Client: The target is a DUF2255 family protein from a Chloroflexota bacterium: MTERFPADIQALLAQAEEIEIVTSEHDQGPRHVTIIWPVVDDQGHVLVRSVRGTRGRWFREAVANPSVAILVDGREIPATALVATDEERVAAASRGYRSKYPPGPSVDAMLRDRVLGTTLELVPR

The starting antibody Fv, numbered sequentially along each chain, is: VH: QVQLQQSGPELVRPGVSVKISCKGSGHNFKNFVIHWVRQSHVKSLEWIGVILPGEDYENYNQRFKGKATMTVDKSSSTAYLELARLTSEDSAIYYCSRRGFFRYSDDDYWGQGTTLTVSS VL: DIMLTQSPLSLPVSLGDQASISCRSSQGLLHVLGTNFVEWYLQKPGQSPKLLIYKNKPNASGVPDRFSGSGSGTDFILKISRVEAEDLGVYYCFQMFDYQYTFGGGTKLEIK

Backbone model:
Amino acid sequence: MTERFPADIQALLAQAEEIEIVTSEHDQGPRHVTIIWPVVDDQGHVLVRSVRGTRGRWFREAVANPSVAILVDGREIPATALVATDEERVAAASRGYRSKYPPGPSVDAMLRDRVLGTTLELVPR
Amino acid sequence: QVQLQQSGPELVRPGVSVKISCKGSGHNFKNFVIHWVRQSHVKSLEWIGVILPGEDYENYNQRFKGKATMTVDKSSSTAYLELARLTSEDSAIYYCSRRGFFRYSDDDYWGQGTTLTVSS
Amino acid sequence: DIMLTQSPLSLPVSLGDQASISCRSSQGLLHVLGTNFVEWYLQKPGQSPKLLIYKNKPNASGVPDRFSGSGSGTDFILKISRVEAEDLGVYYCFQMFDYQYTFGGGTKLEIK
């Protein structure tokens, strides 16, 4: 399987309330920076989801061009975005959002059925 | 500086519908969480629902499903609450409020309230 | 629905007193961060409600440090260390744990 981020990077992403993802339509195209919410599951998977579903530009760009980057704590960390097609990682992301963030409408929007299919795993590149 | 201005008081007969507006000045509603709340003498504060315009998300208190409809006009930064099949039990002050989406802001902003009186 | 039961319904005080207002939920409101996410609102006479306490801390928008929140699980408390005239009004707790958000019934803080 794919490698995991180092333990210190996993800890940083687990603690960060928000991060920025850098996406582009193509490697030579304009870079777009979007604030997103990361969760890290018990197995070290770094999972993200588009609260706007497939309308999210960062999600569409990450699917079309999986070469993305994470901006966190002043660092740019190269990553590959992989669509999580399995029920297990989608459920892990949902559990992560429920446990990491305050209850309220933003988390509720993240957990709705119509956005579950926009779950991505970020892995080291 | 964000201000929320609600439409004026309404006096209506039972069975009709009304639409209450809540206009934000200085900012659009794109990145906000908007709650609707009502307050009556009998039932104090009741949460009606929440709408997230940028995310096409809404969630209603089950007791208000079929009664209340929340919409937003993003171009005018105006949220609307429509109330259908009014009865005297719907007489209350109706409030809109907003908070930020991406951060759990410790700042909230409330409209001044819209008094609805449903009389036979 | 998660019911929030506030007590007392009315709390008469003298200025300068310490005051405590209770909010009890019908279900545990537990979060893995250990942080109390029950919110507290104050509605002063003739005004709209205003967020007072978030995460057991006063809202940064001019809420004095004499207000504090505590509690976990099913029992939550708002404390006012020294009541001032501007603190009078009705206090409400609020929860957003289960898609069906609910207010407590209110506690009126008033002069003896």
């Amino acid at each position: 399987m794919t490698e995991r981020f180092p333990a210190d990077i996993q800890a940083l992403l687990a603690q960060a309330e928000e991060i920025e993802i850098v996406t582009s339509e193509h490697d030579q195209g304009p870079r777009h920076v979007t604030i997103i919410w990361p969760v890290v599951d018990d197995q070290g998977h770094v999972l993200v989801r588009s609260v706007r579903g497939t309308r999210g530009r960062w999600f569409r760009e990450a699917v079309a061009n999986p070469s993305v980057a994470i901006l966190v704590d002043g660092r740019e960390i190269p990553a590959t975005a992989l669509v999580a097609t399995d029920e297990e990682r989608v459920a892990a992301a949902s559990r992560g959002y429920r446990s990491k963030y305050p209850p309220g409408p933003s988390v509720d929007a993240m957990l709705r059925d119509r956005v579950l299919g926009t779950t991505l795993e970020l892995v080291p590149r | 500086q964000v201000q929320l201005q609600q439409s004026g008081p309404e006096l209506v007969r039972p069975g009709v519908s009304v639409k209450i507006s809540c206009k934000g000045s200085g900012h659009n509603f794109k990145n906000f969480v908007i709650h609707w709340v009502r307050q009556s003498h009998v039932k104090s504060l009741e949460w009606i629902g929440v709408i997230l315009p940028g995310e096409d998300y809404e969630n209603y208190n089950q007791r208000f499903k079929g009664k209340a409809t929340m919409t937003v006009d993003k171009s005018s930064s105006t949220a609307y609450l429509e109330l259908a099949r009014l009865t005297s039990e719907d007489s209350a002050i109706y409030y809109c409020s907003r908070r930020g989406f991406f951060r759990y802001s410790d700042d909230d902003y409330w409209g001044q309230g819209t008094t609805l009186t449903v009389s036979s | 629905d998660i019911m929030l039961t506030q007590s007392p319904l009315s709390l008469p005080v003298s200025l300068g007193d310490q005051a405590s207002i209770s909010c009890r939920s019908s279900q545990g409101l537990l979060h893995v961060l250990g942080t109390n996410f029950v919110e507290w609102y104050l509605q002063k006479p003739g005004q709209s409600p205003k967020l007072l306490i978030y995460k057991n801390k006063p809202n940064a928008s001019g809420v004095p440090d004499r207000f504090s929140g505590s509690g976990s699980g099913t029992d939550f408390i708002l404390k006012i260390s020294r009541v001032e005239a501007e603190d009078l009004g009705v206090y409400y707790c609020f929860q957003m744990f289960d898609y069906q958000y609910t207010f407590g019934g209110g506690t009126k803080l008033e002069i003896k």

Consultant: All the structures and outcomes here come from comparing computed models, and none is measured.

Client: What does VL Y101→E do?

Consultant: It is predicted to be strongly deleterious. The tyrosine rests against target P105 and hydrogen-bonds to target D108, whereas the variant cannot be placed reliably. Glutamate removes the ring and could repel the aspartate, though that is only an inference.

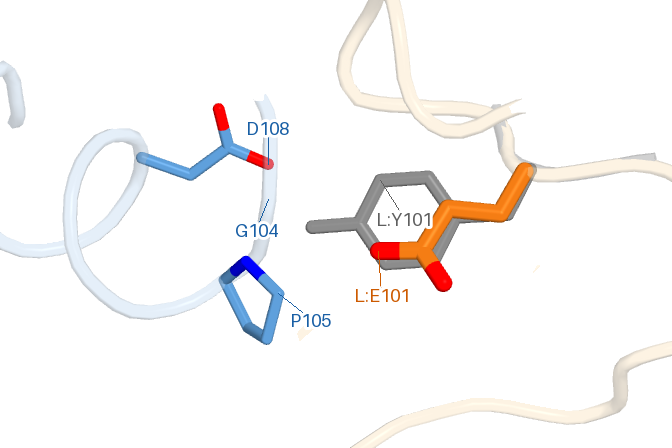
VL Y101→E is overlaid on the earlier pose, with the old side chain gray, the new one orange and target G104, P105 and D108 blue. Here and below, any dashes link polar atoms that lie close in one sampled model; the description keeps to bonds found in a majority of the models.

Client: And VH L52→V?

Consultant: That is expected to reduce affinity. Leucine reaches the ring of target P105, while valine keeps no stable contact with the target. Being one carbon shorter, it probably falls short of the proline.

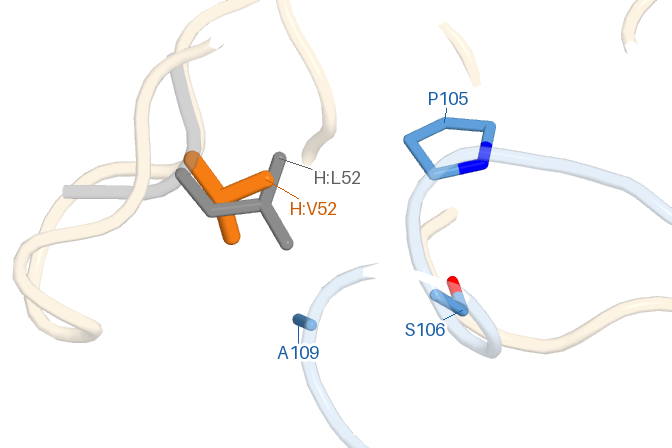
VH L52→V is shown with target P105, S106 and A109.

Client: How about VH L52→I + VL L33→M + VL F37→Y?

Consultant: The combination is computed to be highly unfavorable. The local contacts do not explain why: isoleucine still meets target P105, tyrosine still covers target P102 and P103, and methionine sits closer against target S99. Elsewhere, VH G54 and D56 lose backbone hydrogen bonds to target R52 and R112 respectively, and VH E55 leaves target V51. CDR-H2 may be displaced, but no single replacement can be blamed.

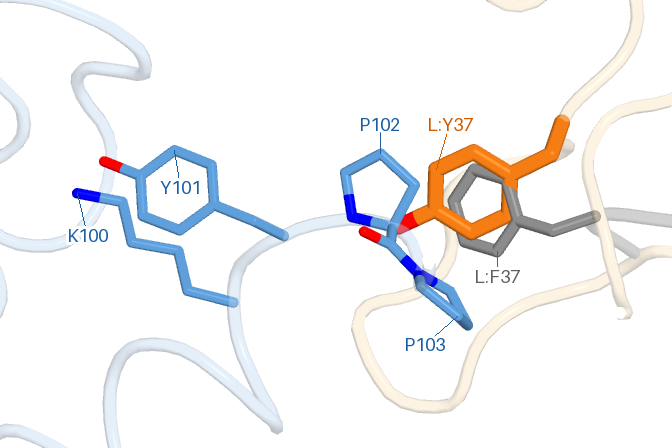
VL F37→Y appears beside target K100, Y101, P102 and P103.

Client: What happens with VH Y57→K?

Consultant: It is expected to hurt a great deal. Tyrosine spreads across target D108, A109 and R112, while lysine lies against target P105 instead. VH E55 gains a salt bridge to target R112, but VH contacts with target V51 and R52 are rearranged or lost. A flexible chain seems a poor substitute for the broad ring, even with an acid nearby.

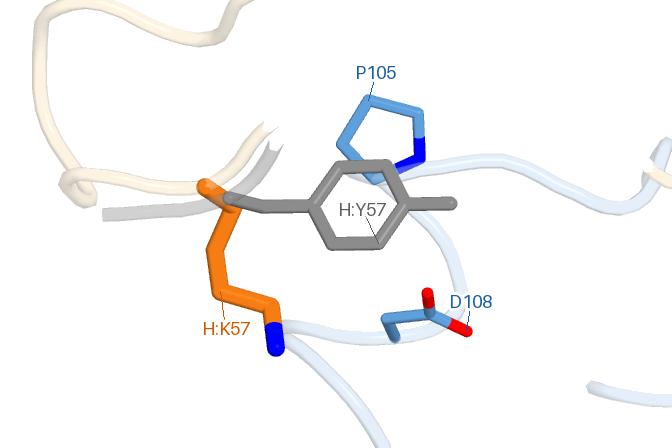
VH Y57→K is shown with target P105 and D108, the old binder overlaid on the new pose.

Client: What about VL Y101→F?

Consultant: This is expected to reduce affinity sharply. Phenylalanine keeps the ring but lacks the hydroxyl that bonds to target D108, and no dependable pose emerges. That suggests the hydrogen bond matters in the starting design.

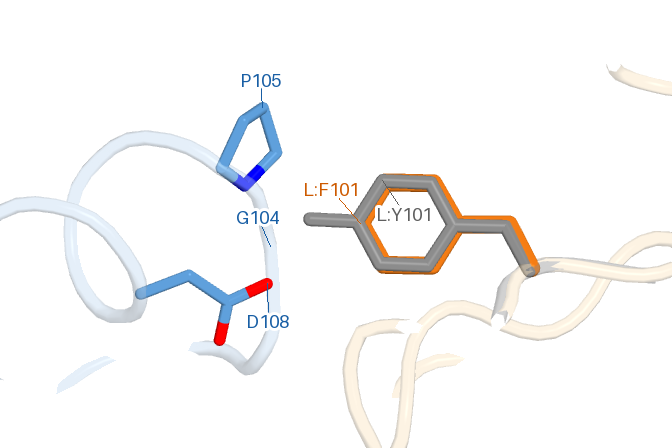
VL Y101→F is overlaid on the earlier pose near target G104, P105 and D108.

Client: And VL Y101→G?

Consultant: Glycine is also predicted to be strongly deleterious. It offers neither a ring for target P105 nor a hydroxyl for target D108, and it may loosen CDR-L3. The binder's placement is again too uncertain to describe new contacts.

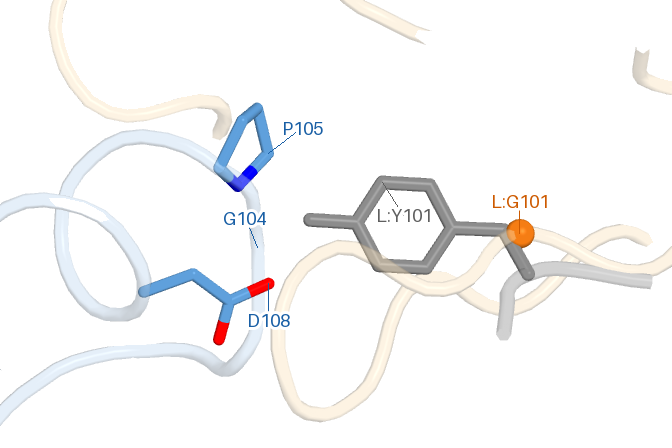
VL Y101→G is superimposed on the earlier pose with target G104, P105 and D108.

Client: How does VH Y57→G + VH F101→Y + VL Y99→S fare?

Consultant: It is computed to be unfavorable, so the starting design remains the best design so far. Glycine and serine give up ring contacts around target D108. The new VH tyrosine only grazes target V51 and S106, where phenylalanine fits closely and makes a backbone hydrogen bond to S106. New salt bridges from CDR-H2 to target R52 and R55 apparently do not repay the lost fit.

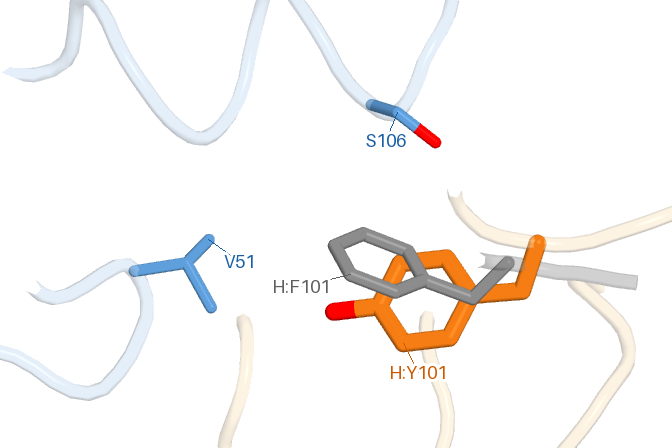
VH F101→Y is drawn with target V51 and S106.

Client: What does VH R103→K do?

Consultant: It is expected to enhance affinity, and this variant becomes the best design so far. Arginine forms a salt bridge with target E18, while lysine simply lies against that residue. The contacts do not explain the gain, although the slimmer side chain may fit more easily while keeping the positive charge.

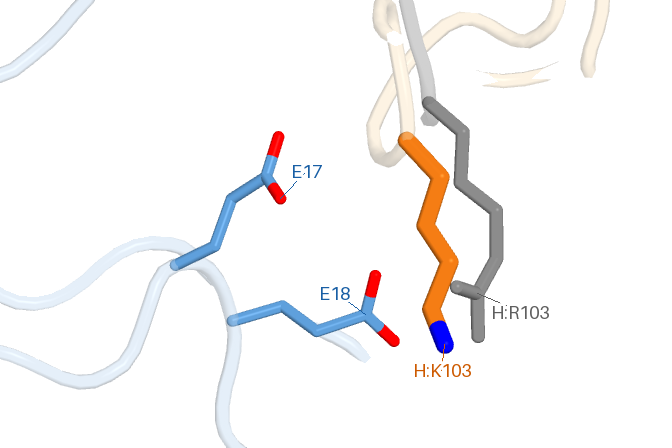
VH R103→K is shown beside target E17 and E18.

Client: On that background, what about VH V33→L + VH G54→Q + VH D56→N?

Consultant: Together they are expected to hurt. Leucine keeps the contact with target P105, but glutamine loses glycine's backbone hydrogen bond to target R52. Asparagine gives up aspartate's salt bridge to target R55 and its backbone bond to target R112. The whole pose shifts too, which makes the cause hard to isolate.

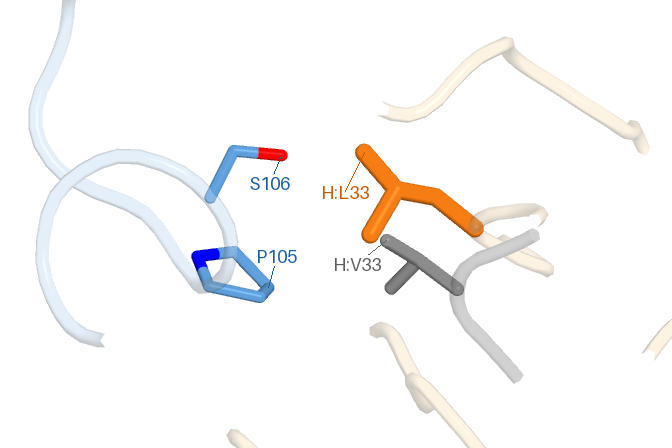
VH V33→L appears with target P105 and S106.

Client: And VH D56→N + VH Y104→D + VL F97→G + VL Y99→V?

Consultant: This variant is computed to be very unfavorable. It has no reliable pose, so only the old contacts offer clues. It removes the charge that pairs with target R55, along with aromatic rings that meet target P105, P103 and D108. Losing so much surface together is a plausible cause.

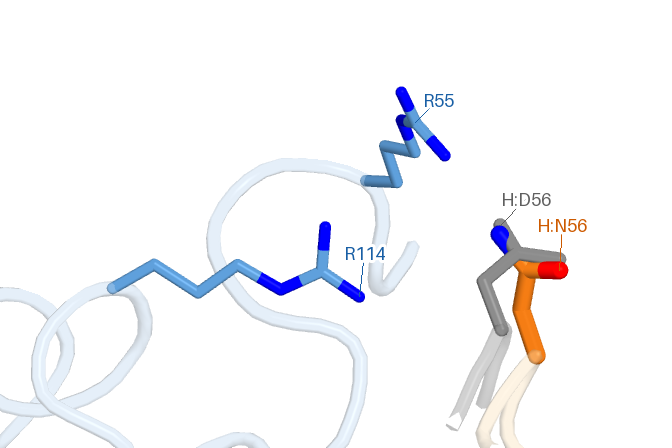
VH D56→N is drawn with target R55 and R114.

Client: What comes of VH E55→V + VH Y104→L + VL L33→N?

Consultant: The set is predicted to be beneficial, and all three are carried forward. Valine retains the contact with target V51 and the backbone bond to target R112, loses one to target R114, and adds contact with target R52. Where tyrosine meets target P105, leucine instead nestles against target W37 and P102, with a backbone hydrogen bond to target E17. Asparagine bonds to the backbone of target S99, a residue the old VL leucine hardly reaches. Any of these could contribute.

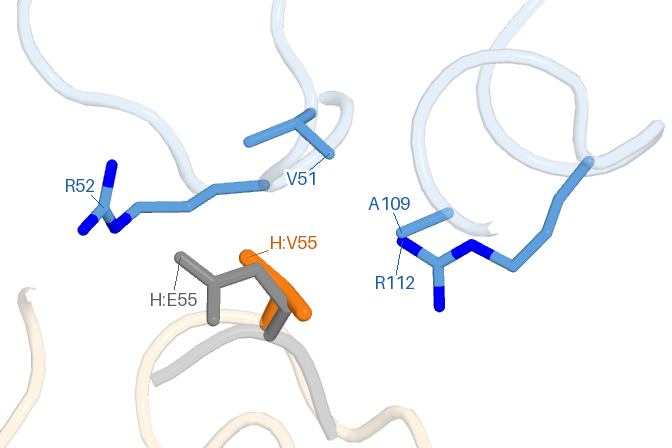
VH E55→V is shown among target V51, R52, A109 and R112.

Client: How about VL M96→T?

Consultant: That is expected to reduce affinity. Methionine lies over target G104, whereas threonine hydrogen-bonds to the backbone of target P103. Meanwhile VL H31 loses its contact with target P103 and its bond to the backbone of target Y101. The long, pliable methionine probably suits this loop better than a short polar group.

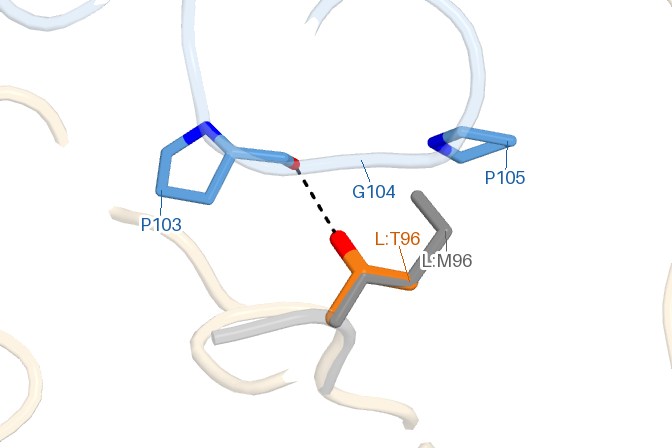
VL M96→T appears beside target P103, G104 and P105.

Client: And VL V32→S?

Consultant: It is predicted to be neutral, so the best design so far is unchanged. Valine's contact with target S99 gives way to a hydrogen bond with the backbone of target R98, seemingly an even trade.

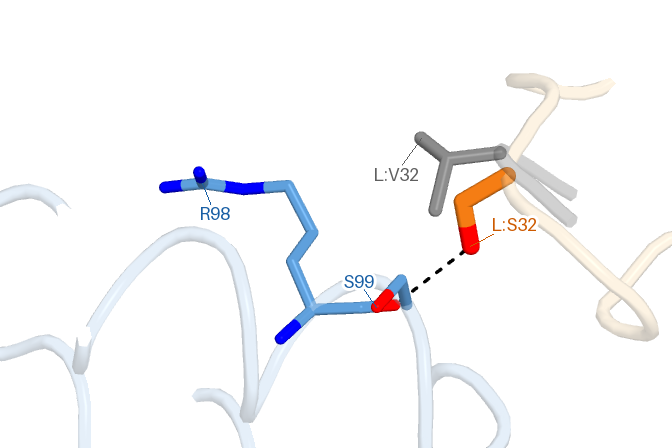
VL V32→S is drawn with target R98 and S99.

Client: What does VH V33→D do?

Consultant: It is expected to hurt. Valine only skims target P105 and S106 in this design, while aspartate presses against P105, where shielding a charge from water may be costly. VL K55 gains a salt bridge to target E17, but VH L104 loses its backbone bond to that residue and VH F102 leaves target I35.

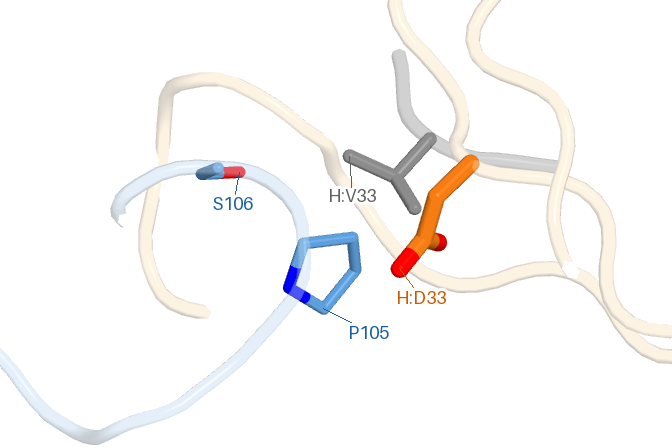
VH V33→D is shown near target P105 and S106.

Client: What about VH G54→M + VH G100→H + VL V32→S + VL F97→G?

Consultant: These are expected to help, and all four enter the best design so far. Methionine lies along target R52 in place of glycine's backbone bond, perhaps using the arginine's nonpolar stem. Histidine just brushes target I35, and the smaller VL residues ease away from target S99 and P103. Framework residue VL Y54 now hydrogen-bonds to target E17 and meets target P102, while VH D56 loses its backbone bond to target R112 and VH Y57 leaves target A109. The gain may come from this redistribution. The serine is predicted to be neutral alone, and the other replacements are not isolated.

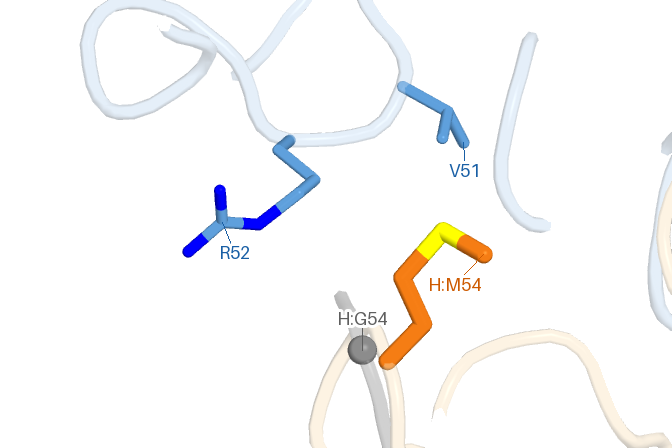
VH G54→M appears with target V51 and R52.

Client: How does VL Y101→V fare here?

Consultant: It is predicted to be neutral and is not kept. Tyrosine touches target P105, and valine makes no lasting contact. In this design the tyrosine already lacks its hydrogen bond to target D108, and contacts gained elsewhere may make it less necessary. Both the background and the replacement differ from the earlier variants at this position, so their effects cannot be separated.

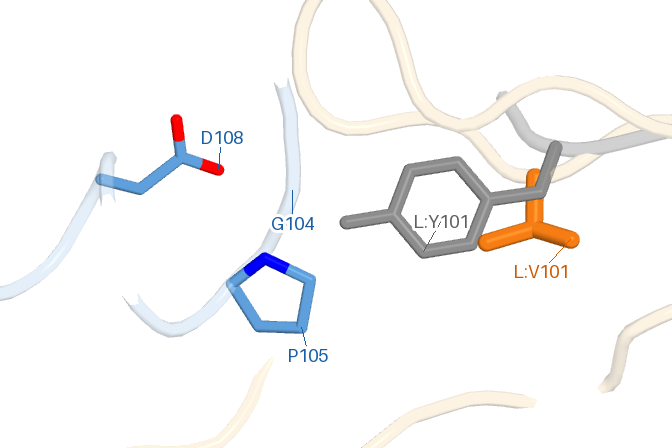
VL Y101→V is drawn beside target G104, P105 and D108.

Client: And VH V55→A + VL Y54→S + VL Y99→E?

Consultant: Affinity is expected to stay about the same, so these are not adopted. Alanine keeps the backbone bond to target R112 but lets go of target V51. Serine loses target E17 and P102, and glutamate puts a like charge near target D108. In possible compensation, VH M54 reaches target V51 and VH D56 forms a salt bridge with target R55.

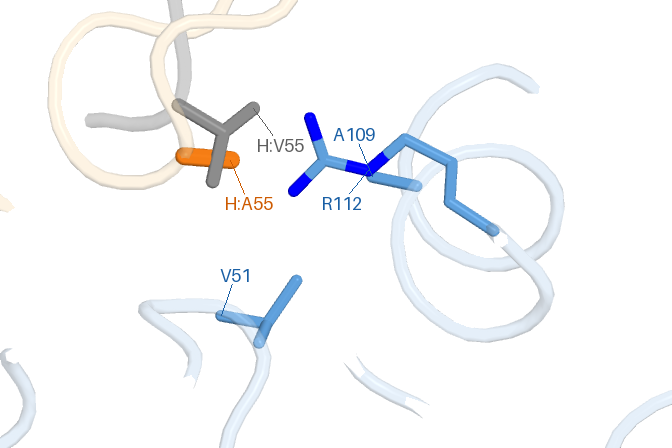
VH V55→A is shown with target V51, A109 and R112.

Client: Which design is best overall?

Consultant: It carries VH G54→M + VH E55→V + VH G100→H + VH R103→K + VH Y104→L + VL V32→S + VL L33→N + VL F97→G. Together these are expected to enhance affinity greatly over the start, and the interface is modelled with confidence.

Its sequence is: VH: QVQLQQSGPELVRPGVSVKISCKGSGHNFKNFVIHWVRQSHVKSLEWIGVILPMVDYENYNQRFKGKATMTVDKSSSTAYLELARLTSEDSAIYYCSRRHFFKLSDDDYWGQGTTLTVSS VL: DIMLTQSPLSLPVSLGDQASISCRSSQGLLHSNGTNFVEWYLQKPGQSPKLLIYKNKPNASGVPDRFSGSGSGTDFILKISRVEAEDLGVYYCFQMGDYQYTFGGGTKLEIK

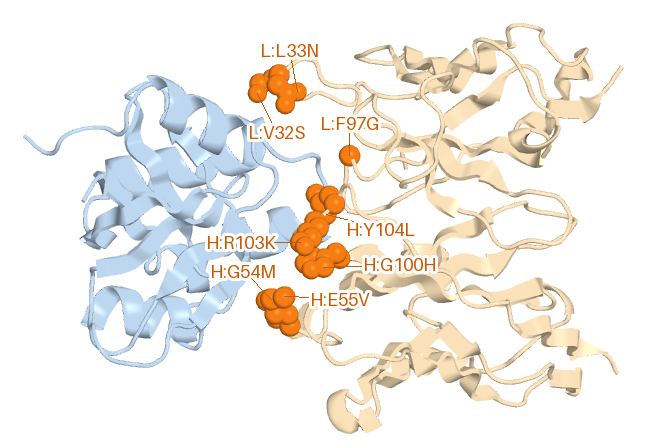
The final complex shows the target in pale blue and the binder in pale orange, with side chains that differ from the start as orange spheres.

Client: So what does this target want from a binder?

Consultant: The predictions favor nonpolar and aromatic cover for the target's loop from P102 to P105. VH V50, L52 and Y57 surround target P105, VL F37 covers target P102 and P103, and VL M96 lies over target G104. Single replacements support leucine's reach at VH 52, the ring at VH 57 and methionine at VL 96. Tyrosine at VL 101 looks important in the starting design, although the final one tolerates valine.

They also favor hydrophobic side chains around target I35, W37, V51 and R52, supplied by VH M54, V55, F101, F102 and L104, though the evidence there comes from combined replacements or contacts alone. Lysine is preferred to arginine at VH 103, beside target E18. Polar groups complete the modelled interface: VL H31, N33 and K55 bond to the target backbone from R98 to K100, and VH S105 and VL Y54 bond to target E17.

The predictions argue against putting charges beside target P105, shortening VH L52 or stripping several aromatic rings at once. An added salt bridge or hydrogen bond is not expected to help reliably when close fit is lost elsewhere.